Side-chain replacements in a minibinder against a Hymenobacter lipocalin-like protein

An arginine on a loop of the target, a lipocalin-like domain-containing protein from Hymenobacter, marks this binding site. Beside it lie strands bearing aromatic side chains and an aspartate. All structures here are computed, and every verdict on binding rests on a prediction rather than a measurement.

Target sequence: MKYLYTTSLLSAALLLTSCGKDSPQPEPQLQGRWHAVSNTAYNFSASGQLISQEETPDNSYYLVITPDSMHYRDIRDGNSWGSNAYTRQGQEISYGRARATIIELTDHTLSLRFQDTGRTPGMPYQEVEDHYSR

Starting design, a 68-residue minibinder: SPDLRRRLRRLFRALGFGPPGGLSFENVDEDALEAAAEEAARGVRSGELSQEEAYERFRAAYERLARQ

Folding the sequences together gives this model.
Amino acid sequence: MKYLYTTSLLSAALLLTSCGKDSPQPEPQLQGRWHAVSNTAYNFSASGQLISQEETPDNSYYLVITPDSMHYRDIRDGNSWGSNAYTRQGQEISYGRARATIIELTDHTLSLRFQDTGRTPGMPYQEVEDHYSR
Amino acid sequence: SPDLRRRLRRLFRALGFGPPGGLSFENVDEDALEAAAEEAARGVRSGELSQEEAYERFRAAYERLARQ
């Protein structure tokens, strides 16, 4: 009785949530306005060994993420630095020719780690993780 | 050179590229390199260049300036 009653209530809740996104979102939203805080550069040898890393403060811009694009804007005057379409599959982002991984996403924090687009076999390369807050 | 790397990273993000971390700026005319990046950016913004064409033009300019 109690188990069957509980299952019935759960099924009804599932039907209600399938009508749209009226229910609470348990997952933080990628979309929004994100203020740049810093970035971490990871420097690798040609063989893929981590040589060094450094974190640099950088609050000179903010990032506006819409459903289908990312927009970089100057923090001082809001002038556009540029924008591109993006797609997301899981934690992987494609933004123009760039590939990035969502390393952290909370209601207040976003970290995006970009691969080196110009990586050349046999050469050192870099990955850069941008850190944002809102 | 840290200033240039920061400015190029900003332009690269605007163009939809990853960081220029694999590029050495040693013995490279930094003003000419930045000018090449800015020209590629103008081409993308105007619609004259695809992102791929802009990257190829920038990379070709870099290789000429870096002289191996």
């Amino acid at each position: 009785m109690k188990y069957l009653y509980t299952t019935s209530l759960l099924s009804a809740a599932l039907l209600l949530t399938s009508c749209g996104k009226d229910s609470p979102q348990p997952e933080p939203q990628l979309q929004g306005r994100w203020h740049a805080v810093s970035n971490t550069a990871y420097n690798f040898s040609a063989s893929g060994q981590l040589i060094s890393q450094e974190e640099t403060p950088d609050n000179s811009y903010y990032l506006v993420i819409t459903p289908d694009s990312m927009h970089y804007r100057d923090i001082r005057d809001g002038n556009s630095w540029g924008s591109n379409a993006y797609t997301r599959q899981g934690q992987e982002i494609s933004y123009g020719r760039a590939r990035a991984t969502i390393i952290e996403l909370t209601d207040h924090t976003l970290s995006l780690r970009f691969q080196d687009t110009g990586r050349t076999p046999g050469m050192p390369y870099q990955e850069v993780e941008d850190h944002y807050s809102r | 050179s840290p200033d240039l790397r920061r400015r190029l990273r900003r332009l690269f993000r605007a163009l939809g590229f990853g960081p220029p971390g694999g590029l050495s700026f040693e013995n490279v005319d930094e003003d000419a390199l930045e000018a090449a990046a800015e020209e590629a950016a103008r081409g993308v913004r105007s619609g004259e260049l695809s992102q791929e064409e802009a990257y190829e033009r920038f990379r070709a300019a870099y290789e000429r300036l870096a002289r191996q």

The binder meets the target through helix 1, the loop that follows it, and helix 3. Each variant is made from the running best and compared with it. Replacements always refer to the binder.

The first variant combines Phe17Asp, at a loop residue resting on target Arg97, with Gln51Arg, at a helix 3 residue hydrogen-bonded to target Asn84. Predicted binding worsens, and the starting design is retained. Asp17 forms a salt bridge with Arg97, but Arg51 only grazes Asn84, and binder Pro19 loses packing on target residues 114 to 116. These losses may outweigh the new charge pair.

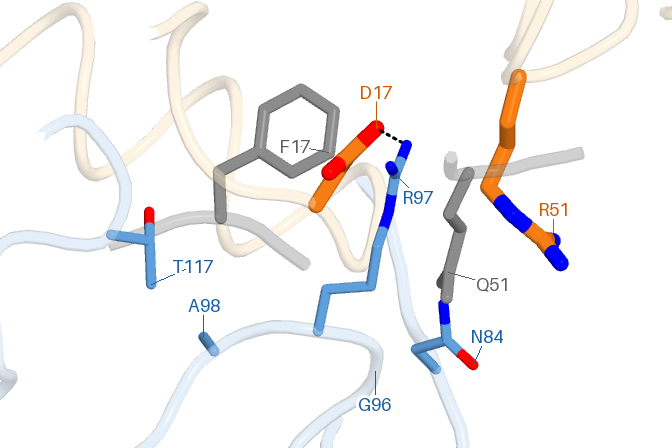
Phe17Asp and Gln51Arg near target Asn84 and Arg97, with old side chains gray, new ones orange and target residues blue. Here and below, any dashes link polar atoms that lie close in one sampled model; only those that persist from model to model count as bonds in the text.

In helix 1, Arg13 lies against target Tyr72 and pairs with Asp130. Swap in Arg13Phe with Gln51Glu, and the modelled binder performs much like the running best, which stays. Phe13 nestles among target Tyr61, Tyr72 and Trp81, while binder Arg9 takes over Asp130. Aromatic packing may offset the loss of Gln51's hydrogen bond.

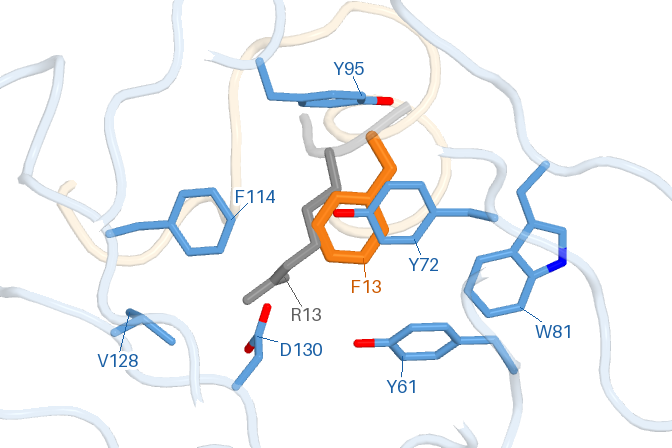
Arg13Phe among target Tyr61, Tyr72, Trp81 and Asp130.

Gly22Tyr replaces a loop residue whose backbone bonds to target Asp116. Predicted recognition is about equal to that of the running best, and glycine is kept. The ring reaches target Asn43, Pro124 and Tyr125, but the Asp116 bond disappears, suggesting an even trade.

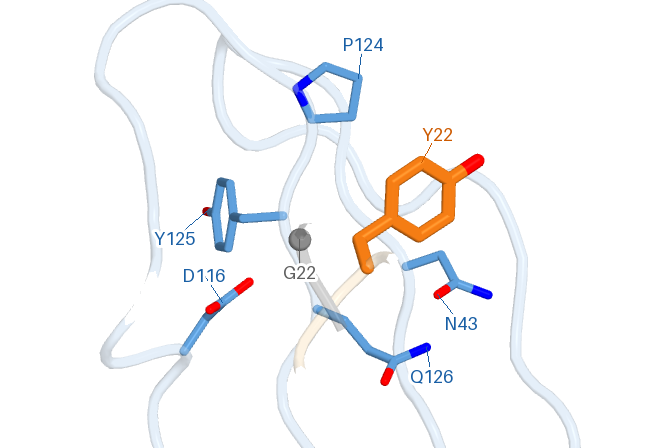
Gly22Tyr with target Asn43, Asp116, Pro124 and Tyr125.

Arg10Leu alters a helix 1 residue lying on target Trp81, and Gln51Leu removes the amide bonded to Asn84. Together they make the binder stick less tightly in the model and are discarded. Leu10 touches target Tyr61 and Trp81, and Leu51 touches Arg97, but these nonpolar contacts apparently cannot stand in for the polar groups removed.

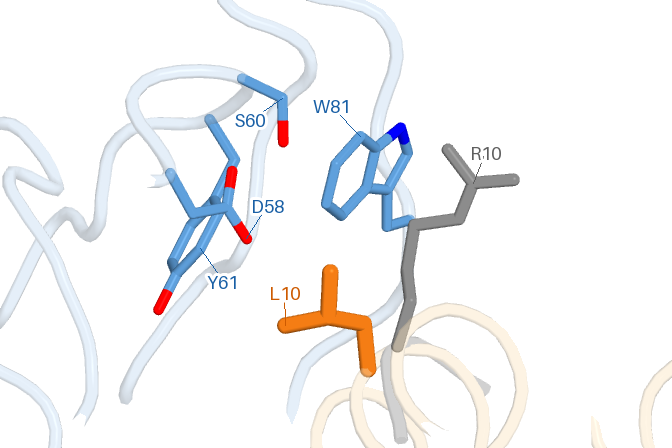
Arg10Leu beside target Tyr61 and Trp81.

The next variant carries Pro2Arg, Pro20Ile, Gly21Ser and Glu52Asp. Neither proline has a steady target contact, Gly21 brushes Asp116 and Gln126, and Glu52 in helix 3 pairs with Arg97. With better predicted binding, it becomes the running best. Ser21 bonds to target Asp116 through both backbone and hydroxyl and rests on Tyr125, while binder Pro19 gains a backbone bond to Thr117. Asp52 keeps the salt bridge, Ile20 makes little contact, and Arg2 makes no steady one. A better-anchored loop is a plausible cause, although no replacement is isolated.

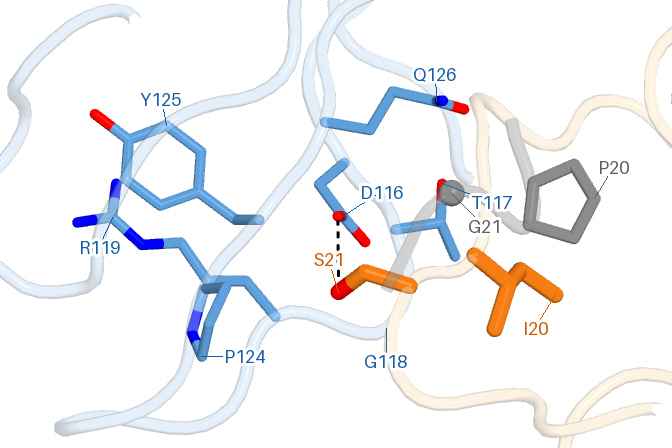
Gly21Ser and Pro20Ile near target Asp116, Thr117 and Tyr125.

Arg13Lys shortens the basic side chain that now meets target Tyr72, Phe114 and Asp130. Predicted binding holds, and arginine remains. Lysine keeps the salt bridge and packs on Tyr61 and Tyr72, so it probably does much the same job.

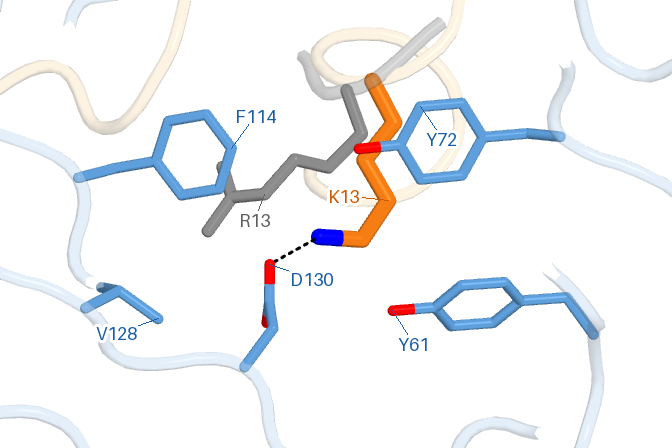
Arg13Lys with target Tyr61, Tyr72, Phe114 and Asp130.

Leu15 in helix 1 and Arg45 in helix 2 only skim target Asn84 and Trp81, respectively. With Leu15Arg and Arg45Lys, the design is predicted to be a far weaker binder and is rejected. The backbone bond to Asn84 passes from binder Ala14 to Arg15, and Lys45 has no steady contact. The contacts scarcely explain so large a loss; leucine may support the binder's own fold.

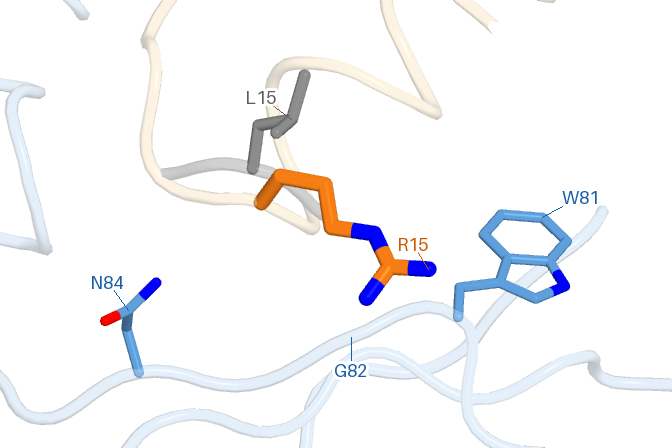
Leu15Arg near target Trp81, Gly82 and Asn84.

Gly16, just after helix 1, bonds backbone to backbone with target Arg97 and Ala98. In the variant pairing Gly16Asp with Arg45Tyr, at the edge of Trp81, computed recognition is far poorer, and neither is kept. Asp16 forms a salt bridge with Arg97, but the binder shifts and the Ala98 bond is lost. A side chain may crowd this close backbone approach, though Tyr45, still at the margin, could also contribute.

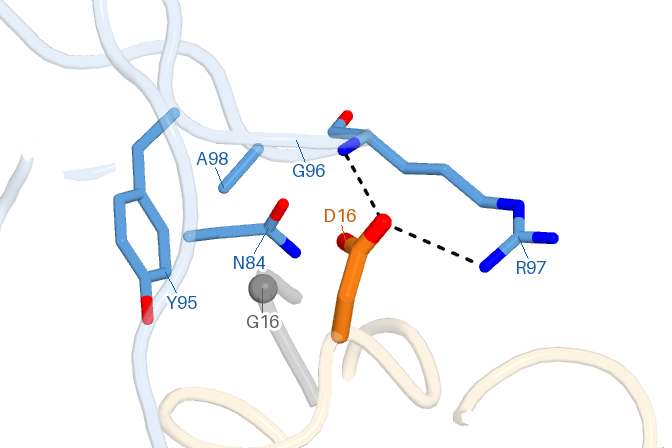
Gly16Asp beside target Gly96, Arg97 and Ala98.

Arg9Ser, Phe17Tyr, Ser21Glu and Gln51Asn come together. Arg9 in helix 1 lightly touches target Asn39 and Val128, Phe17 rests on Arg97 and Thr117, and Ser21 and Gln51 bond to Asp116 and Asn84. The set is expected to loosen binding and is not adopted. Tyr17 keeps Arg97 and Asn51 keeps Asn84, but Glu21 loses the bonds to Asp116. Placing one carboxylate near another is one likely cost.

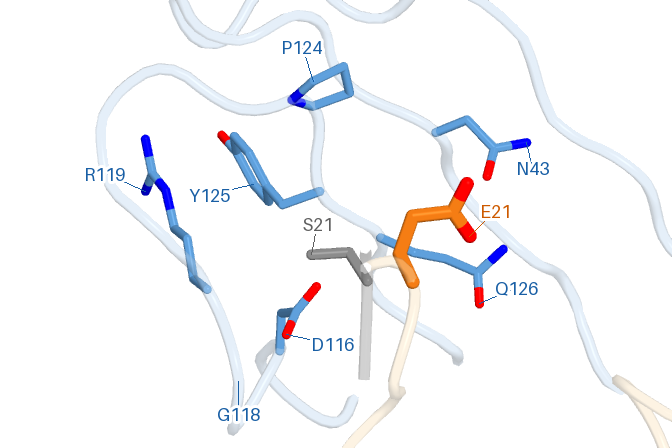
Ser21Glu near target Asp116 and Tyr125.

Gly16Phe alone puts a ring where the backbone meets target Arg97 and Ala98. The variant is dropped, with far worse predicted binding. No reliable binding arrangement emerges. Probably the ring has no room, or the turn needs a backbone shape that favors glycine.

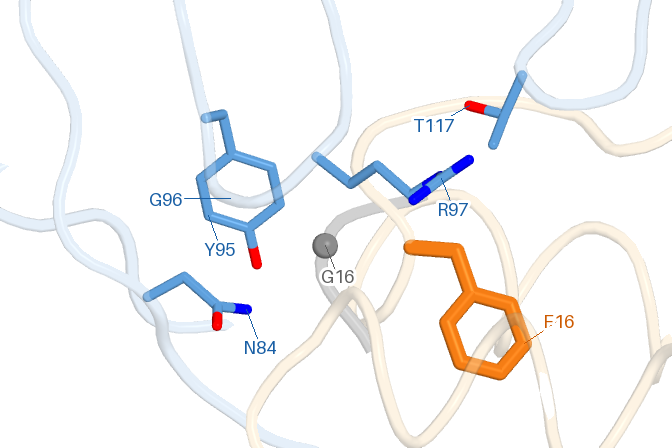
Gly16Phe laid onto the earlier design's pose, near target Tyr95, Gly96 and Arg97.

Arg13Met removes the charge facing target Asp130, while Ile20Phe enlarges a loop residue skimming residues 116 to 118. Computed binding worsens, so the running best stands. Met13 still packs on Tyr72 and Phe114 and binder Arg9 picks up Asp130, but Phe17 loses its packing on Arg97 and Thr117. Either the lost charge or a disturbed loop could be responsible.

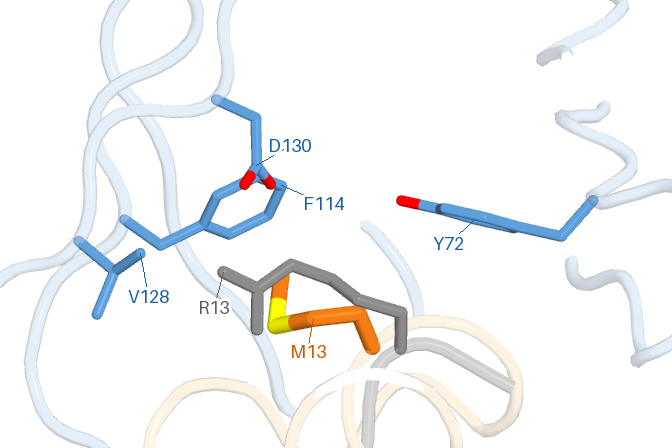
Arg13Met with target Tyr72, Phe114 and Asp130.

Ile20Val trims that same lightly touching loop residue. The binder ends up with about the same predicted strength, and isoleucine stays. Valine brushes the same target residues, so the extra carbon seems to matter little.

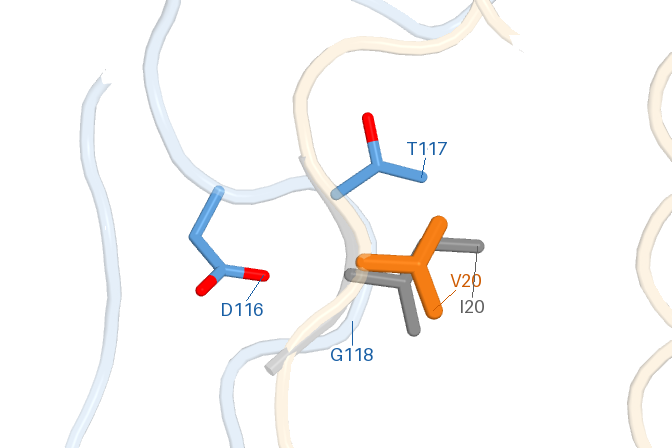
Ile20Val beside target Asp116, Thr117 and Gly118.

Arg9Ser, Leu15Asn and Ile20Met alter residues in slight contact with the target, and Gly16Trp joins them at the backbone link to Arg97 and Ala98. Predicted recognition is far poorer, and all are set aside. The model cannot place the binder with confidence. Given the result with phenylalanine alone, bulk at position 16 could suffice to explain this.

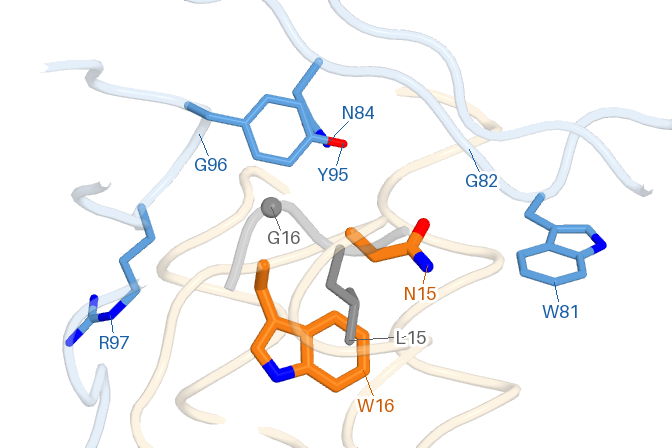
Gly16Trp and Leu15Asn laid onto the earlier design's pose, near target Asn84, Tyr95 and Arg97.

Arg13Gln replaces the partner of target Asp130, alongside Arg9His, Ile20Leu and Arg45Lys at positions of marginal contact. The modelled binder holds less tightly, and the variant goes no further. His9 and Gln13 both hydrogen-bond to Asp130, but neither forms a salt bridge. Neutral donors may suit this carboxylate less well, although the loop also loses contacts.

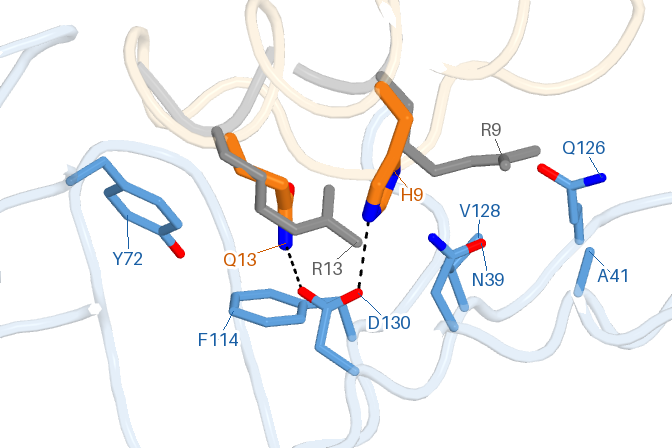
Arg13Gln and Arg9His with target Asn39, Tyr72, Val128 and Asp130.

Arg10Tyr and Arg45Tyr replace the arginines that lie on and graze target Trp81. This pair is dropped, as predicted binding is far worse. Both tyrosines hydrogen-bond to Trp81, and Tyr10 also packs on Tyr61, so the contacts do not account for the result. Lost positive charge or strain within the binder may be involved.

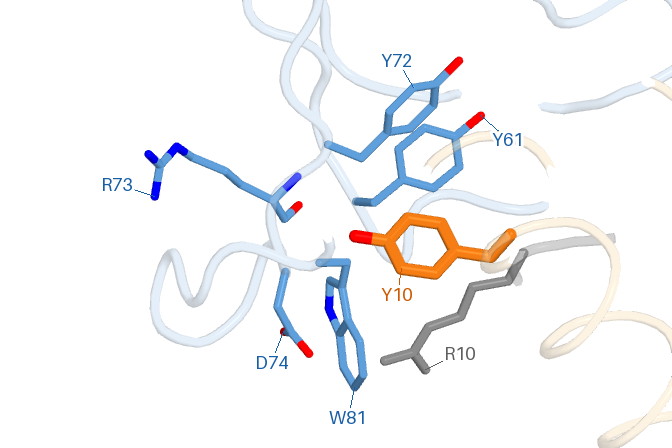
Arg10Tyr beside target Tyr61, Tyr72 and Trp81.

Phe17Ile exchanges the ring on target Arg97 and Thr117 for a smaller, branched side chain. Predicted binding improves, and this becomes the running best. Ile17 bonds to Arg97 through its backbone, and the binder shifts: Arg10 reaches target Asp58 and Ser60, and Ala14 meets Tyr72, while backbone bonds to Asn84 and Ala98 are lost. The smaller residue may let helix 1 seat better, although similar Arg10 contacts also appear in variants that fare worse.

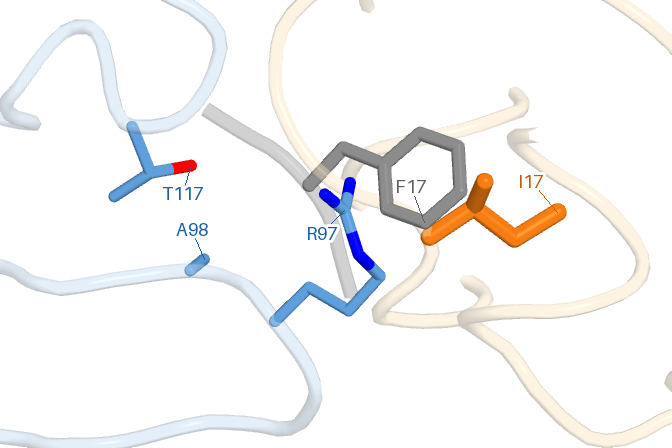
Phe17Ile near target Arg97, Ala98 and Thr117.

In helix 1, Arg6 rests on target Thr56, and Arg13 still meets Tyr72, Phe114 and Asp130. Introduce Arg6Gln and Arg13Lys, and the design is predicted to be a stronger binder, so both are carried forward. Gln6 adds a hydrogen bond to target Asn39, Lys13 adds one to Tyr61, and binder Arg9 joins Lys13 in pairing with Asp130. The earlier neutral result for lysine hints at a role for Gln6, but the background has since changed.

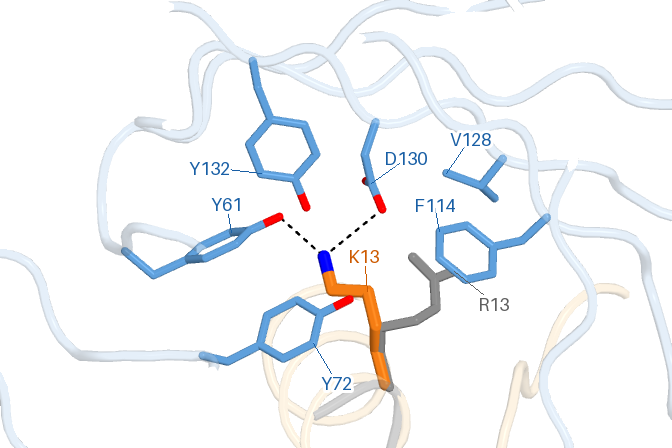
Arg13Lys with target Tyr61, Tyr72, Phe114 and Asp130.

This last variant is the overall best, with a confidently modelled interface and far better predicted binding than the starting design.

Final sequence: SRDLRQRLRRLFKALGIGPISGLSFENVDEDALEAAAEEAARGVRSGELSQDEAYERFRAAYERLARQ

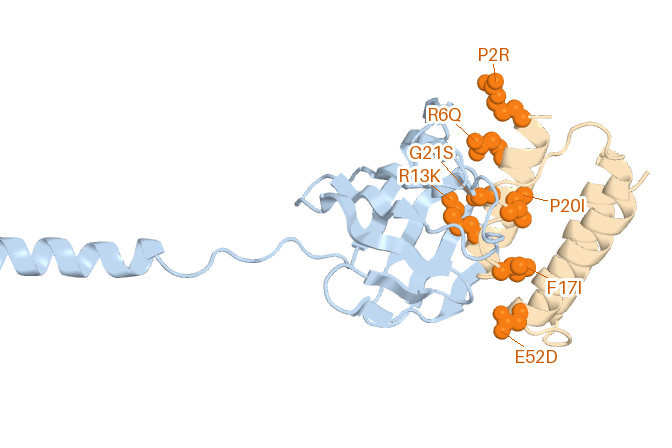
The final complex, with the target pale blue, the binder pale orange and side chains that differ from the start as orange spheres.

The predictions favor a first helix that covers the target's aromatic residues while supplying positive charge nearby: Arg10 across Tyr61 and Trp81 toward Asp58, and Arg9 and Lys13 at Asp130. Position 13 accepts arginine or lysine, and phenylalanine is tolerated in one combination. Small Ala14 fits against Tyr72 and Trp81, and polar Gln6 reaches Asn39.

Around target Arg97, the favored design offers backbone contacts from Gly16 and Ile17, with Gln51, Asp52 and Tyr55 adding packing and a salt bridge from helix 3. Gln51 also bonds to Asn84. Near Asp116, the model favors a loop with Pro19 and a small polar Ser21, and either isoleucine or valine at position 20.

The clearest thing to avoid is a bulky side chain at position 16. Acids at 16, 17 or 21, and replacements of Arg10, Leu15 or Arg45, appear only in combinations with weaker predicted binding, so they warrant caution without being individually to blame.